The surface this nanobody covers on its target, an XRE family transcriptional regulator from Bacteroidales, combines a hydrophobic helix end, neighbouring loops and the acidic start of a later helix. All structures here are computed, and every effect on binding is judged from those models rather than measured.

Target sequence: MTINERFGKIIRILYGGNKSAFASAIGVTPSVVDNITGKRQGNPSFEVIEKVSALAEVNIEWLITGKGEAFDFRSEEERRAQDIRRTSEVEIKLIEMLSTKDDTIRQQAEDIGRLKERINQLERRLEKTAGGANIEHTANAG

Starting nanobody: QVQLQESGGGLVQAGGSLRLSCAASGSDVSLALMGWYRQAPGKQREFVAISGIGGSLYAGSVKGRFTISRDNAKNTVYLQMNSLEPEDTAVYYCNVRRGLSQYWGQGTQVTVSA

Residues are numbered sequentially along each chain, not by an antibody scheme, and substitutions always refer to the binder. At the start, CDR2 lies near the target's Ile13 to Gly16 and touches its loop residue Phe73. CDR1 reaches the target's Leu14 and Glu57, CDR3 its Ala54 and Glu57, and the framework runs along its Phe73 to Glu78. Each mutant is made from, and compared with, the best design so far.

## Mutant 1: Gly99Val

Gly99, in CDR3, only grazes the target's Ala25 and Leu55. Introduce Gly99Val and the result is a large drop in predicted binding. The models settle on no reliable arrangement of the complex, so contacts cannot explain the loss. A branched side chain may restrict a backbone that needs glycine's freedom.

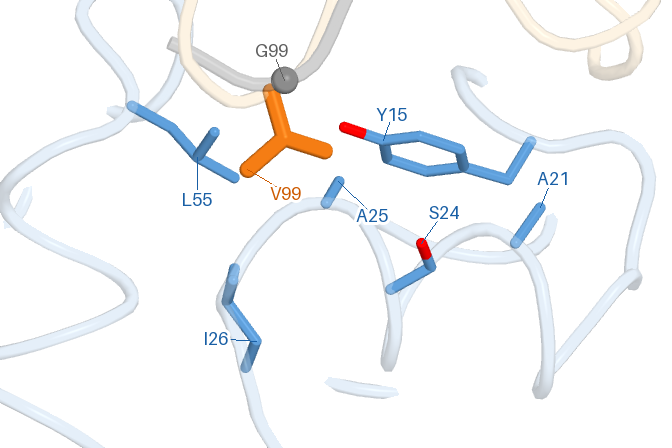
Gly99Val laid onto the earlier design's pose near the target's Tyr15, Ala25 and Leu55, with the old side chain gray, the new one orange and target residues blue. The close-ups each come from a single predicted structure, whose polar contacts are dashed; a bond that most other predictions lack is treated as absent in the text.

## Mutant 2: Gly55Arg

Gly55, in CDR2, makes glancing contact with the target's Ile13. Gly55Arg likely disfavors complex formation. The mutant cannot be placed on the target with confidence, and one possibility is that the loop depends on a backbone shape that glycine adopts most easily.

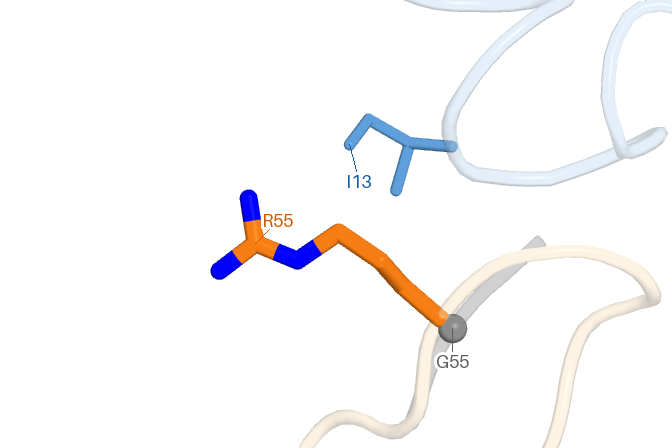
Gly55Arg beside the target's Ile13.

## Mutant 3: Gly54Lys

The binder's Gly54, also in CDR2, brushes the target's Arg12, Ile13 and Gly16. With Gly54Lys, the predicted change in binding is a large decrease. Again no dependable complex emerges. A long side chain may not fit so close to the helix end, and its positive charge would be near the target's Arg12.

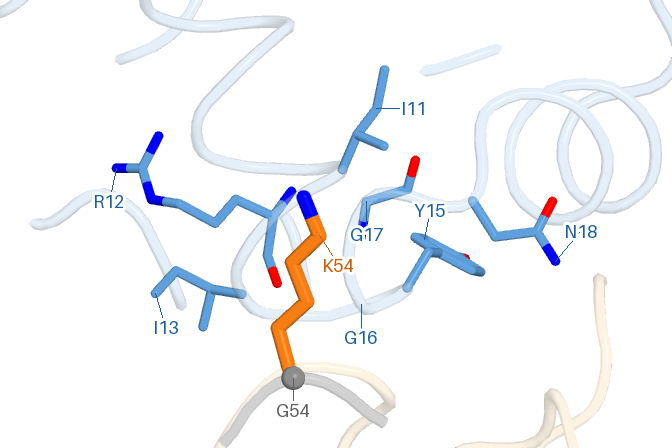
Gly54Lys laid onto the earlier design's pose near the target's Arg12, Ile13 and Gly16.

## Mutant 4: Gly52Val

Gly52, in CDR2, sits at the edge of contact with the target's Ile13 and Leu14. Against the best design so far, Gly52Val is predicted to bind better, and it is carried forward.

Valine rests against the target's Ile13, probably filling a hydrophobic gap. Elsewhere, the binder's Arg45 gains a salt bridge to the target's Glu77, its Arg97 a hydrogen bond to the backbone of target Phe73, and its Leu100 a contact with target Leu55.

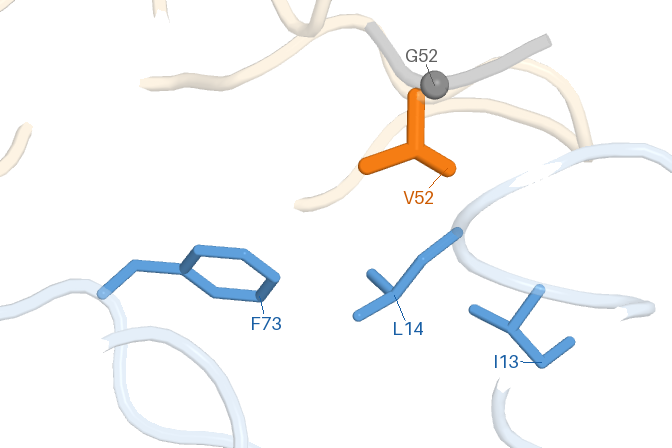
Gly52Val with the target's Ile13, Leu14 and Phe73.

## Mutant 5: Arg97Ile and Leu100Phe

In CDR3, Arg97 forms a salt bridge with the target's Glu57 and hydrogen-bonds to its Phe73 backbone, while Leu100 touches its Ala54 and Leu55. The models mark Arg97Ile with Leu100Phe as strongly affinity-reducing, and they give no trustworthy placement. Isoleucine cannot make the salt bridge, but its effect cannot be separated from that of the bulkier phenylalanine.

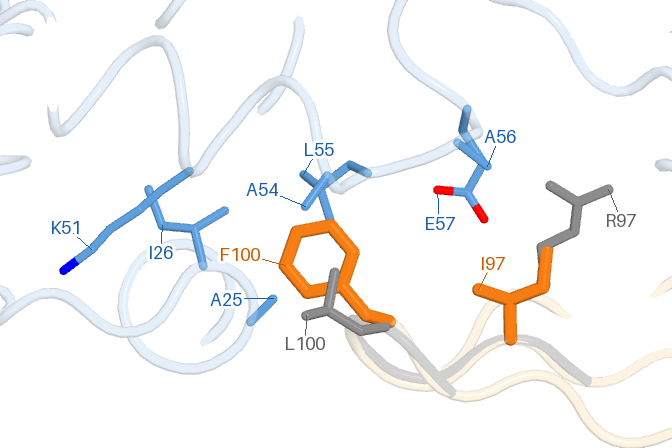
Arg97Ile and Leu100Phe laid onto the earlier design's pose near the target's Ala54, Leu55 and Glu57.

## Mutant 6: Arg97Tyr and Ser101Gln

Arg97 still pairs with the target's Glu57, whereas Ser101, also in CDR3, has no consistent target contact. Introduced into this binder, Arg97Tyr with Ser101Gln is a predicted setback. The binding mode is uncertain. Losing the positive charge is a plausible cause, though either substitution could contribute.

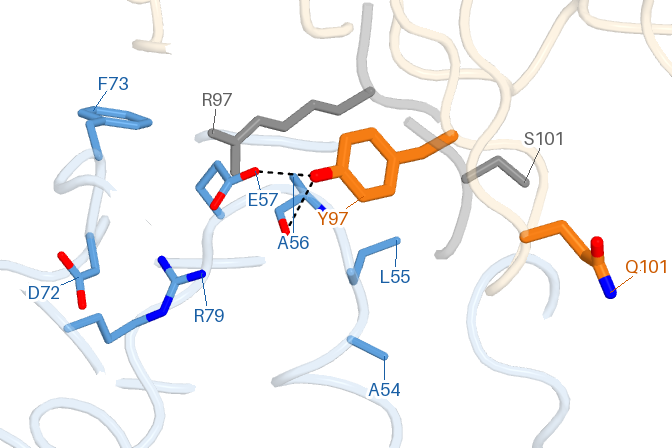
Arg97Tyr and Ser101Gln with the target's Glu57, Phe73 and Arg79.

## Mutant 7: Leu57Phe

The binder's Leu57, in CDR2, leans on the target's Phe73. Make Leu57Phe and predicted binding improves greatly, so the substitution joins Gly52Val.

The ring touches the target's Ile13, Phe71 and Phe73, and the binder's Val52 now reaches Phe73 too. A broad aromatic side chain appears to join the target's helix and loop into one hydrophobic cluster, outweighing the loss of the binder's Arg97 hydrogen bond.

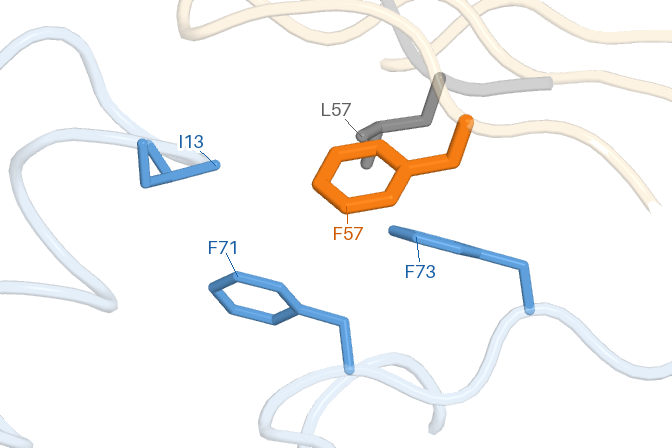
Leu57Phe with the target's Ile13, Phe71 and Phe73.

## Mutant 8: Arg97Tyr

The binder's Arg97 lies against the target's Glu57 and forms a salt bridge with it, though the like charge of target Arg79 is close. On its own, Arg97Tyr likely disfavors complex formation strongly.

Tyrosine still touches the target's Glu57 but cannot pair with its charge. The contact from binder Leu33 to that glutamate and the salt bridge from binder Arg45 to target Glu77 also disappear. Charge pairing seems to matter more here than relief from the nearby arginine.

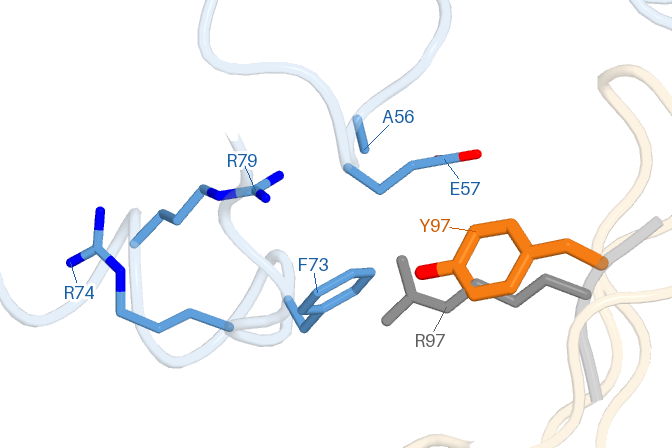
Arg97Tyr with the target's Glu57, Phe73 and Arg79.

## Mutant 9: Gly54Ala and Phe57Leu

The binder's Gly54 now makes a backbone-to-backbone hydrogen bond with the target's Ile13, and its Phe57 spans target Ile13, Phe71 and Phe73. For Gly54Ala with Phe57Leu, the computed change in binding is a steep decrease.

Alanine touches the target's Ile13 without the hydrogen bond, and leucine keeps only Phe73. Undoing the aromatic substitution is the natural suspect, but this pair alone cannot establish that.

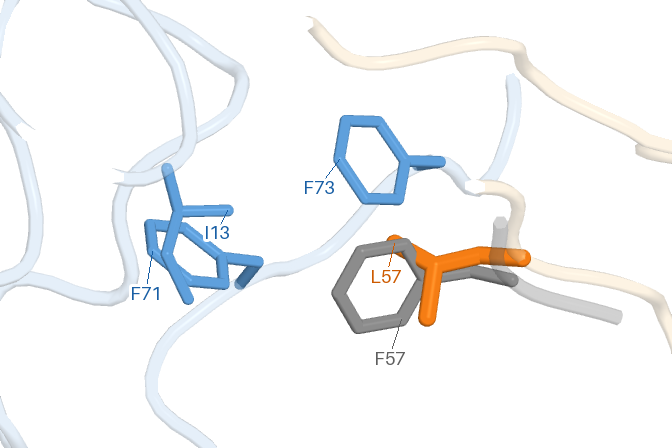
Phe57Leu with the target's Ile13, Phe71 and Phe73.

## Mutant 10: Ile53Leu and Leu100Pro

Ile53, in CDR2, contacts the target's Tyr15 and Gly16, and Leu100, in CDR3, its Ala54 and Leu55. Compared with the best design so far, Ile53Leu with Leu100Pro models as the better binder, and both are kept.

Leu53 stays against the target's Tyr15 and gains a backbone-to-backbone hydrogen bond with its Leu14. Pro100 touches only target Ala54, and the binder's Arg97 keeps its salt bridge with less close packing. Leucine may let CDR2 seat better, or proline may stiffen CDR3; neither can be credited alone.

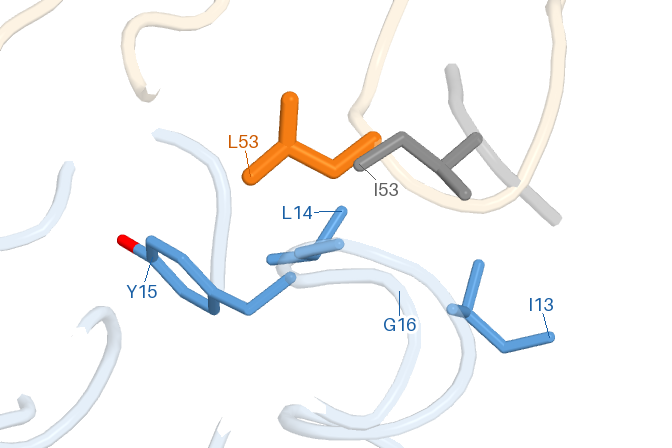
Ile53Leu with the target's Leu14, Tyr15 and Gly16.

## Mutant 11: Gly55Ala

The binder's Gly55 still only skims the target's Ile13. Gly55Ala is predicted to be strongly affinity-reducing.

Alanine adds no real contact, yet the interface rearranges. The binder's Leu33 leaves the target's Glu57 for its Leu14 and Phe73, and the binder's Phe57 regains target Phe71. Meanwhile, binder Val52 loses target Leu14 and binder Arg45 loses its salt bridge. Since both a methyl group and arginine are unfavorable, backbone geometry is a likelier cause than size.

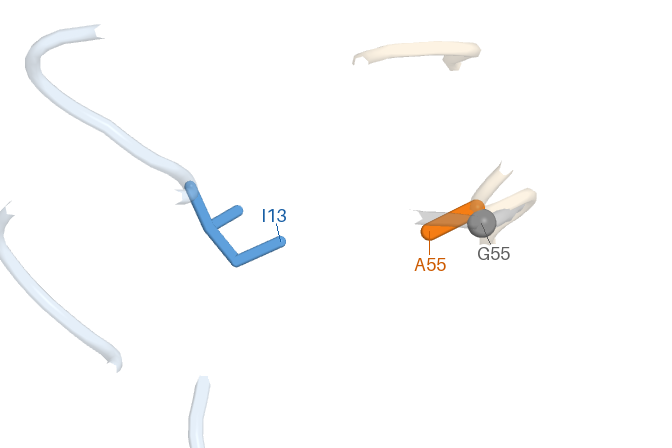
Gly55Ala beside the target's Ile13, with the old binder laid onto the new pose.

## Mutant 12: Gly54Ile and Gly99Phe

The binder's Gly54 hydrogen-bonds to the backbone of target Ile13, and its Gly99 lies lightly against target Ala25 and Leu55. In this binder, Gly54Ile with Gly99Phe is a large predicted setback.

Isoleucine touches the target's Arg12 but loses the hydrogen bond, and phenylalanine meets its Ala25. The binder's Leu53 switches its backbone bond from target Leu14 to Ile13, and its Pro100 leaves target Ala54. Added bulk at either site may be displacing the loops.

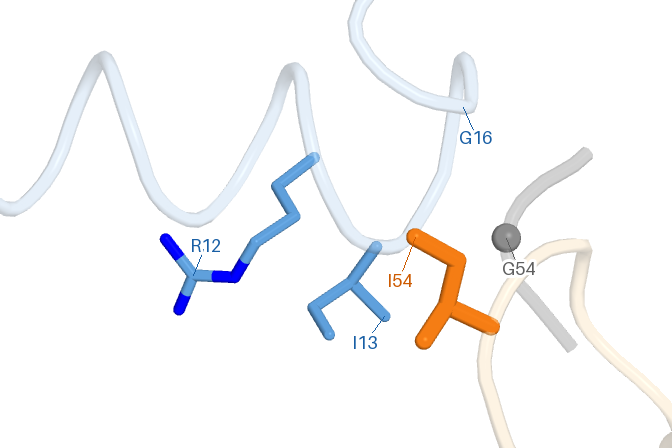
Gly54Ile with the target's Arg12, Ile13 and Gly16.

## Mutant 13: Gly55Ala and Gly99Tyr

These binder glycines make only marginal contact, Gly55 with the target's Ile13 and Gly99 with its Ala25 and Leu55. Introduce Gly55Ala with Gly99Tyr and predicted binding declines.

The binder shifts on the target, with tyrosine against target Tyr15, Ala21 and Ala25. Alanine again adds little, and the losses seen with Gly55Ala alone recur. The decline is smaller than for that single substitution, so tyrosine may compensate partly in this altered arrangement.

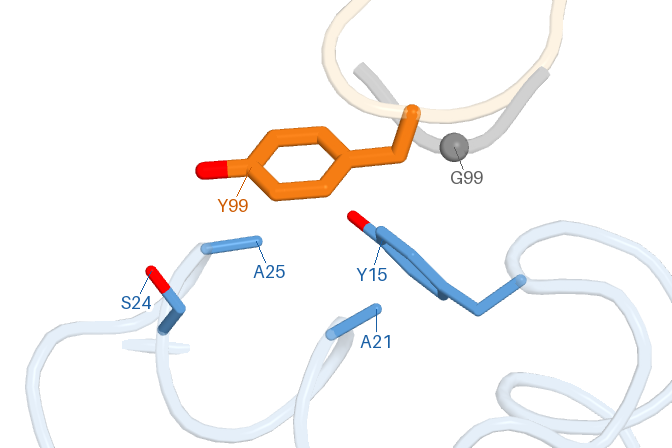
Gly99Tyr near the target's Tyr15, Ala21 and Ala25, with the old binder laid onto the new pose.

## Mutant 14: Leu53Gln and Pro100Asn

The binder's Leu53 touches the target's Tyr15 and bonds to its Leu14 backbone, while Pro100 rests on target Ala54. Together, Leu53Gln and Pro100Asn likely disfavor complex formation.

All those contacts survive, and glutamine adds packing against target Leu14, so contacts do not explain the decline. Polar amides may suit these nonpolar partners less well, or proline's rigidity may be missed.

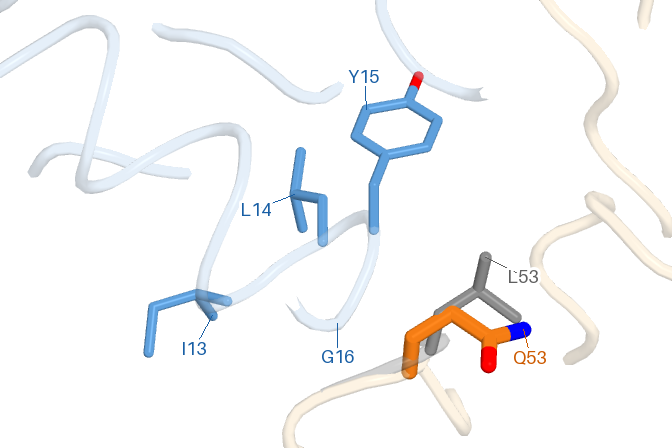
Leu53Gln with the target's Leu14 and Tyr15.

## Mutant 15: Gly99Pro

The binder's Gly99 remains just within reach of the target's Ala25 and Leu55. For Gly99Pro, the modelled change in binding is a decrease.

Proline makes firmer contact with both, but the neighbouring Pro100 loses the target's Ala54. Two consecutive prolines may hold CDR3 in a less suitable shape.

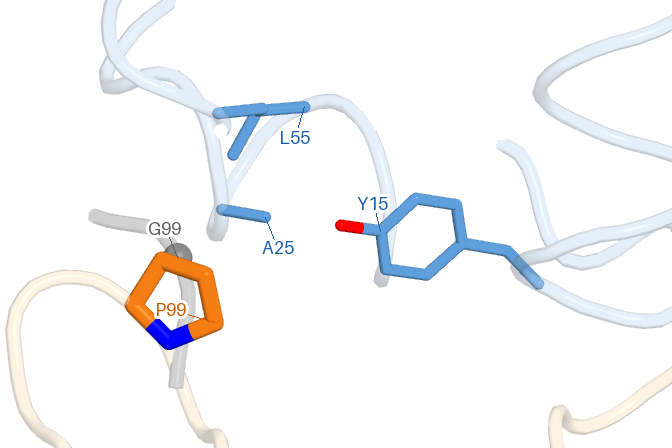
Gly99Pro with the target's Tyr15, Ala25 and Leu55.

## Mutant 16: Val52Ile

The binder's Val52 now nestles against the target's Leu14 and Phe73. Relative to the best design so far, Val52Ile is predicted to bind worse.

Isoleucine keeps both contacts and adds the target's Ile13, so no lost contact accounts for the result. Valine may already fill the available space.

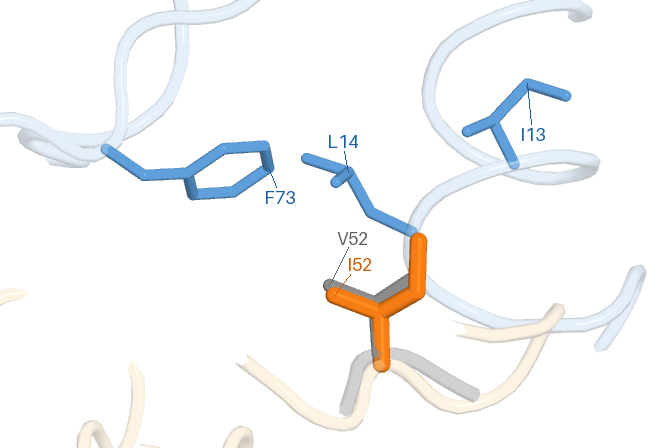
Val52Ile with the target's Ile13, Leu14 and Phe73.

## Mutant 17: Gly54Ala

The binder's Gly54 holds its backbone hydrogen bond to the target's Ile13. Alone, Gly54Ala is computed to be roughly affinity-neutral, and glycine is retained.

Alanine preserves the bond and adds side-chain contact with target Ile13, so there seems to be room for a methyl group. This points to Phe57Leu as the main cause of the loss in mutant 9, although that mutant had a different parent.

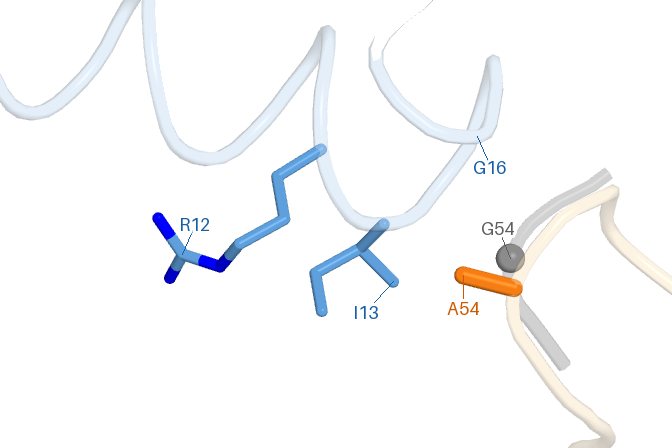
Gly54Ala with the target's Arg12, Ile13 and Gly16.

## Mutant 18: Gly99Asp

The binder's Gly99 has only faint contact with the target's Ala25 and Leu55. Introduced here, Gly99Asp is a major setback for predicted binding.

Aspartate brings a negative charge close to the target's Glu57. The binder's Pro100 loses target Ala54, and its Leu53 moves its backbone bond from target Leu14 to Ile13. Repulsion probably adds to the cost of replacing this glycine.

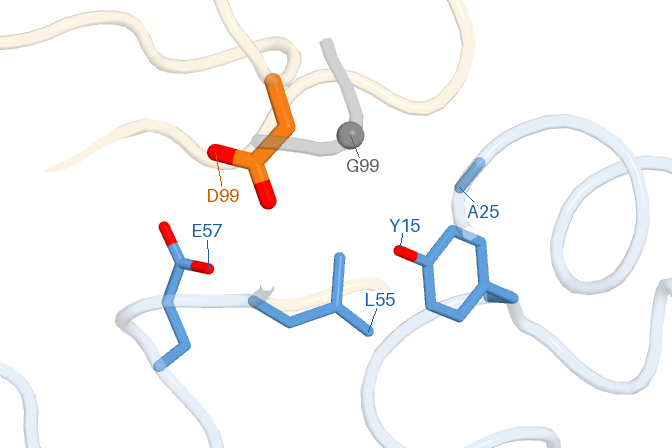
Gly99Asp with the target's Ala25, Leu55 and Glu57.

## The resulting design

The best design overall comes from mutant 10 and carries Gly52Val, Ile53Leu, Leu57Phe and Leu100Pro. It is predicted to bind far better than the start, with a confidently modelled interface.

Final nanobody: QVQLQESGGGLVQAGGSLRLSCAASGSDVSLALMGWYRQAPGKQREFVAISVLGGSFYAGSVKGRFTISRDNAKNTVYLQMNSLEPEDTAVYYCNVRRGPSQYWGQGTQVTVSA

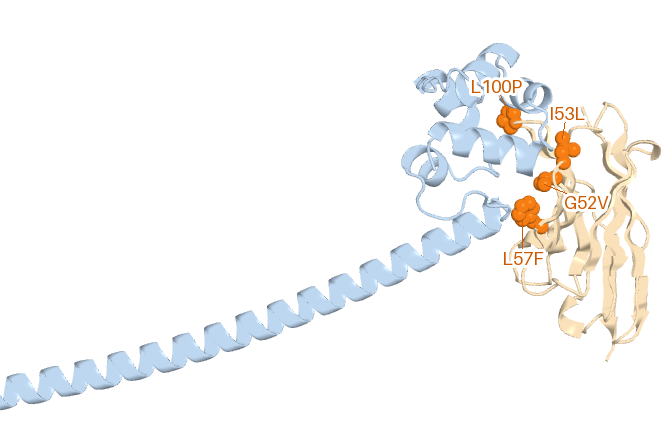
The whole final complex, with the target pale blue, the binder pale orange and side chains that differ from the start as orange spheres.

The predictions favor a closely fitted hydrophobic CDR2 over the target's Ile13, Leu14 and Phe73, with valine at binder position 52 and an aromatic ring at 57. Binder positions 53 and 54 make backbone hydrogen bonds to the helix end, and 54 accommodates glycine or alanine. Leucine at 53 and proline at 100 are favored as a pair, facing the target's Tyr15 and Ala54.

The models also favor arginine at binder position 97, paired with the target's Glu57. The framework was never varied, but its Tyr37, Gln44, Arg45, Glu46 and Phe47 hold the target's Phe73 to Glu78 stretch, including a salt bridge from binder Arg45 to target Glu77.

On the binder, the predictions argue against replacing Gly55 or Gly99, large side chains at 54, isoleucine at 52, an uncharged residue at 97, and negative charge near the target's Glu57. Extra contacts alone are a poor guide, since several mutants gain them and are still predicted to bind worse.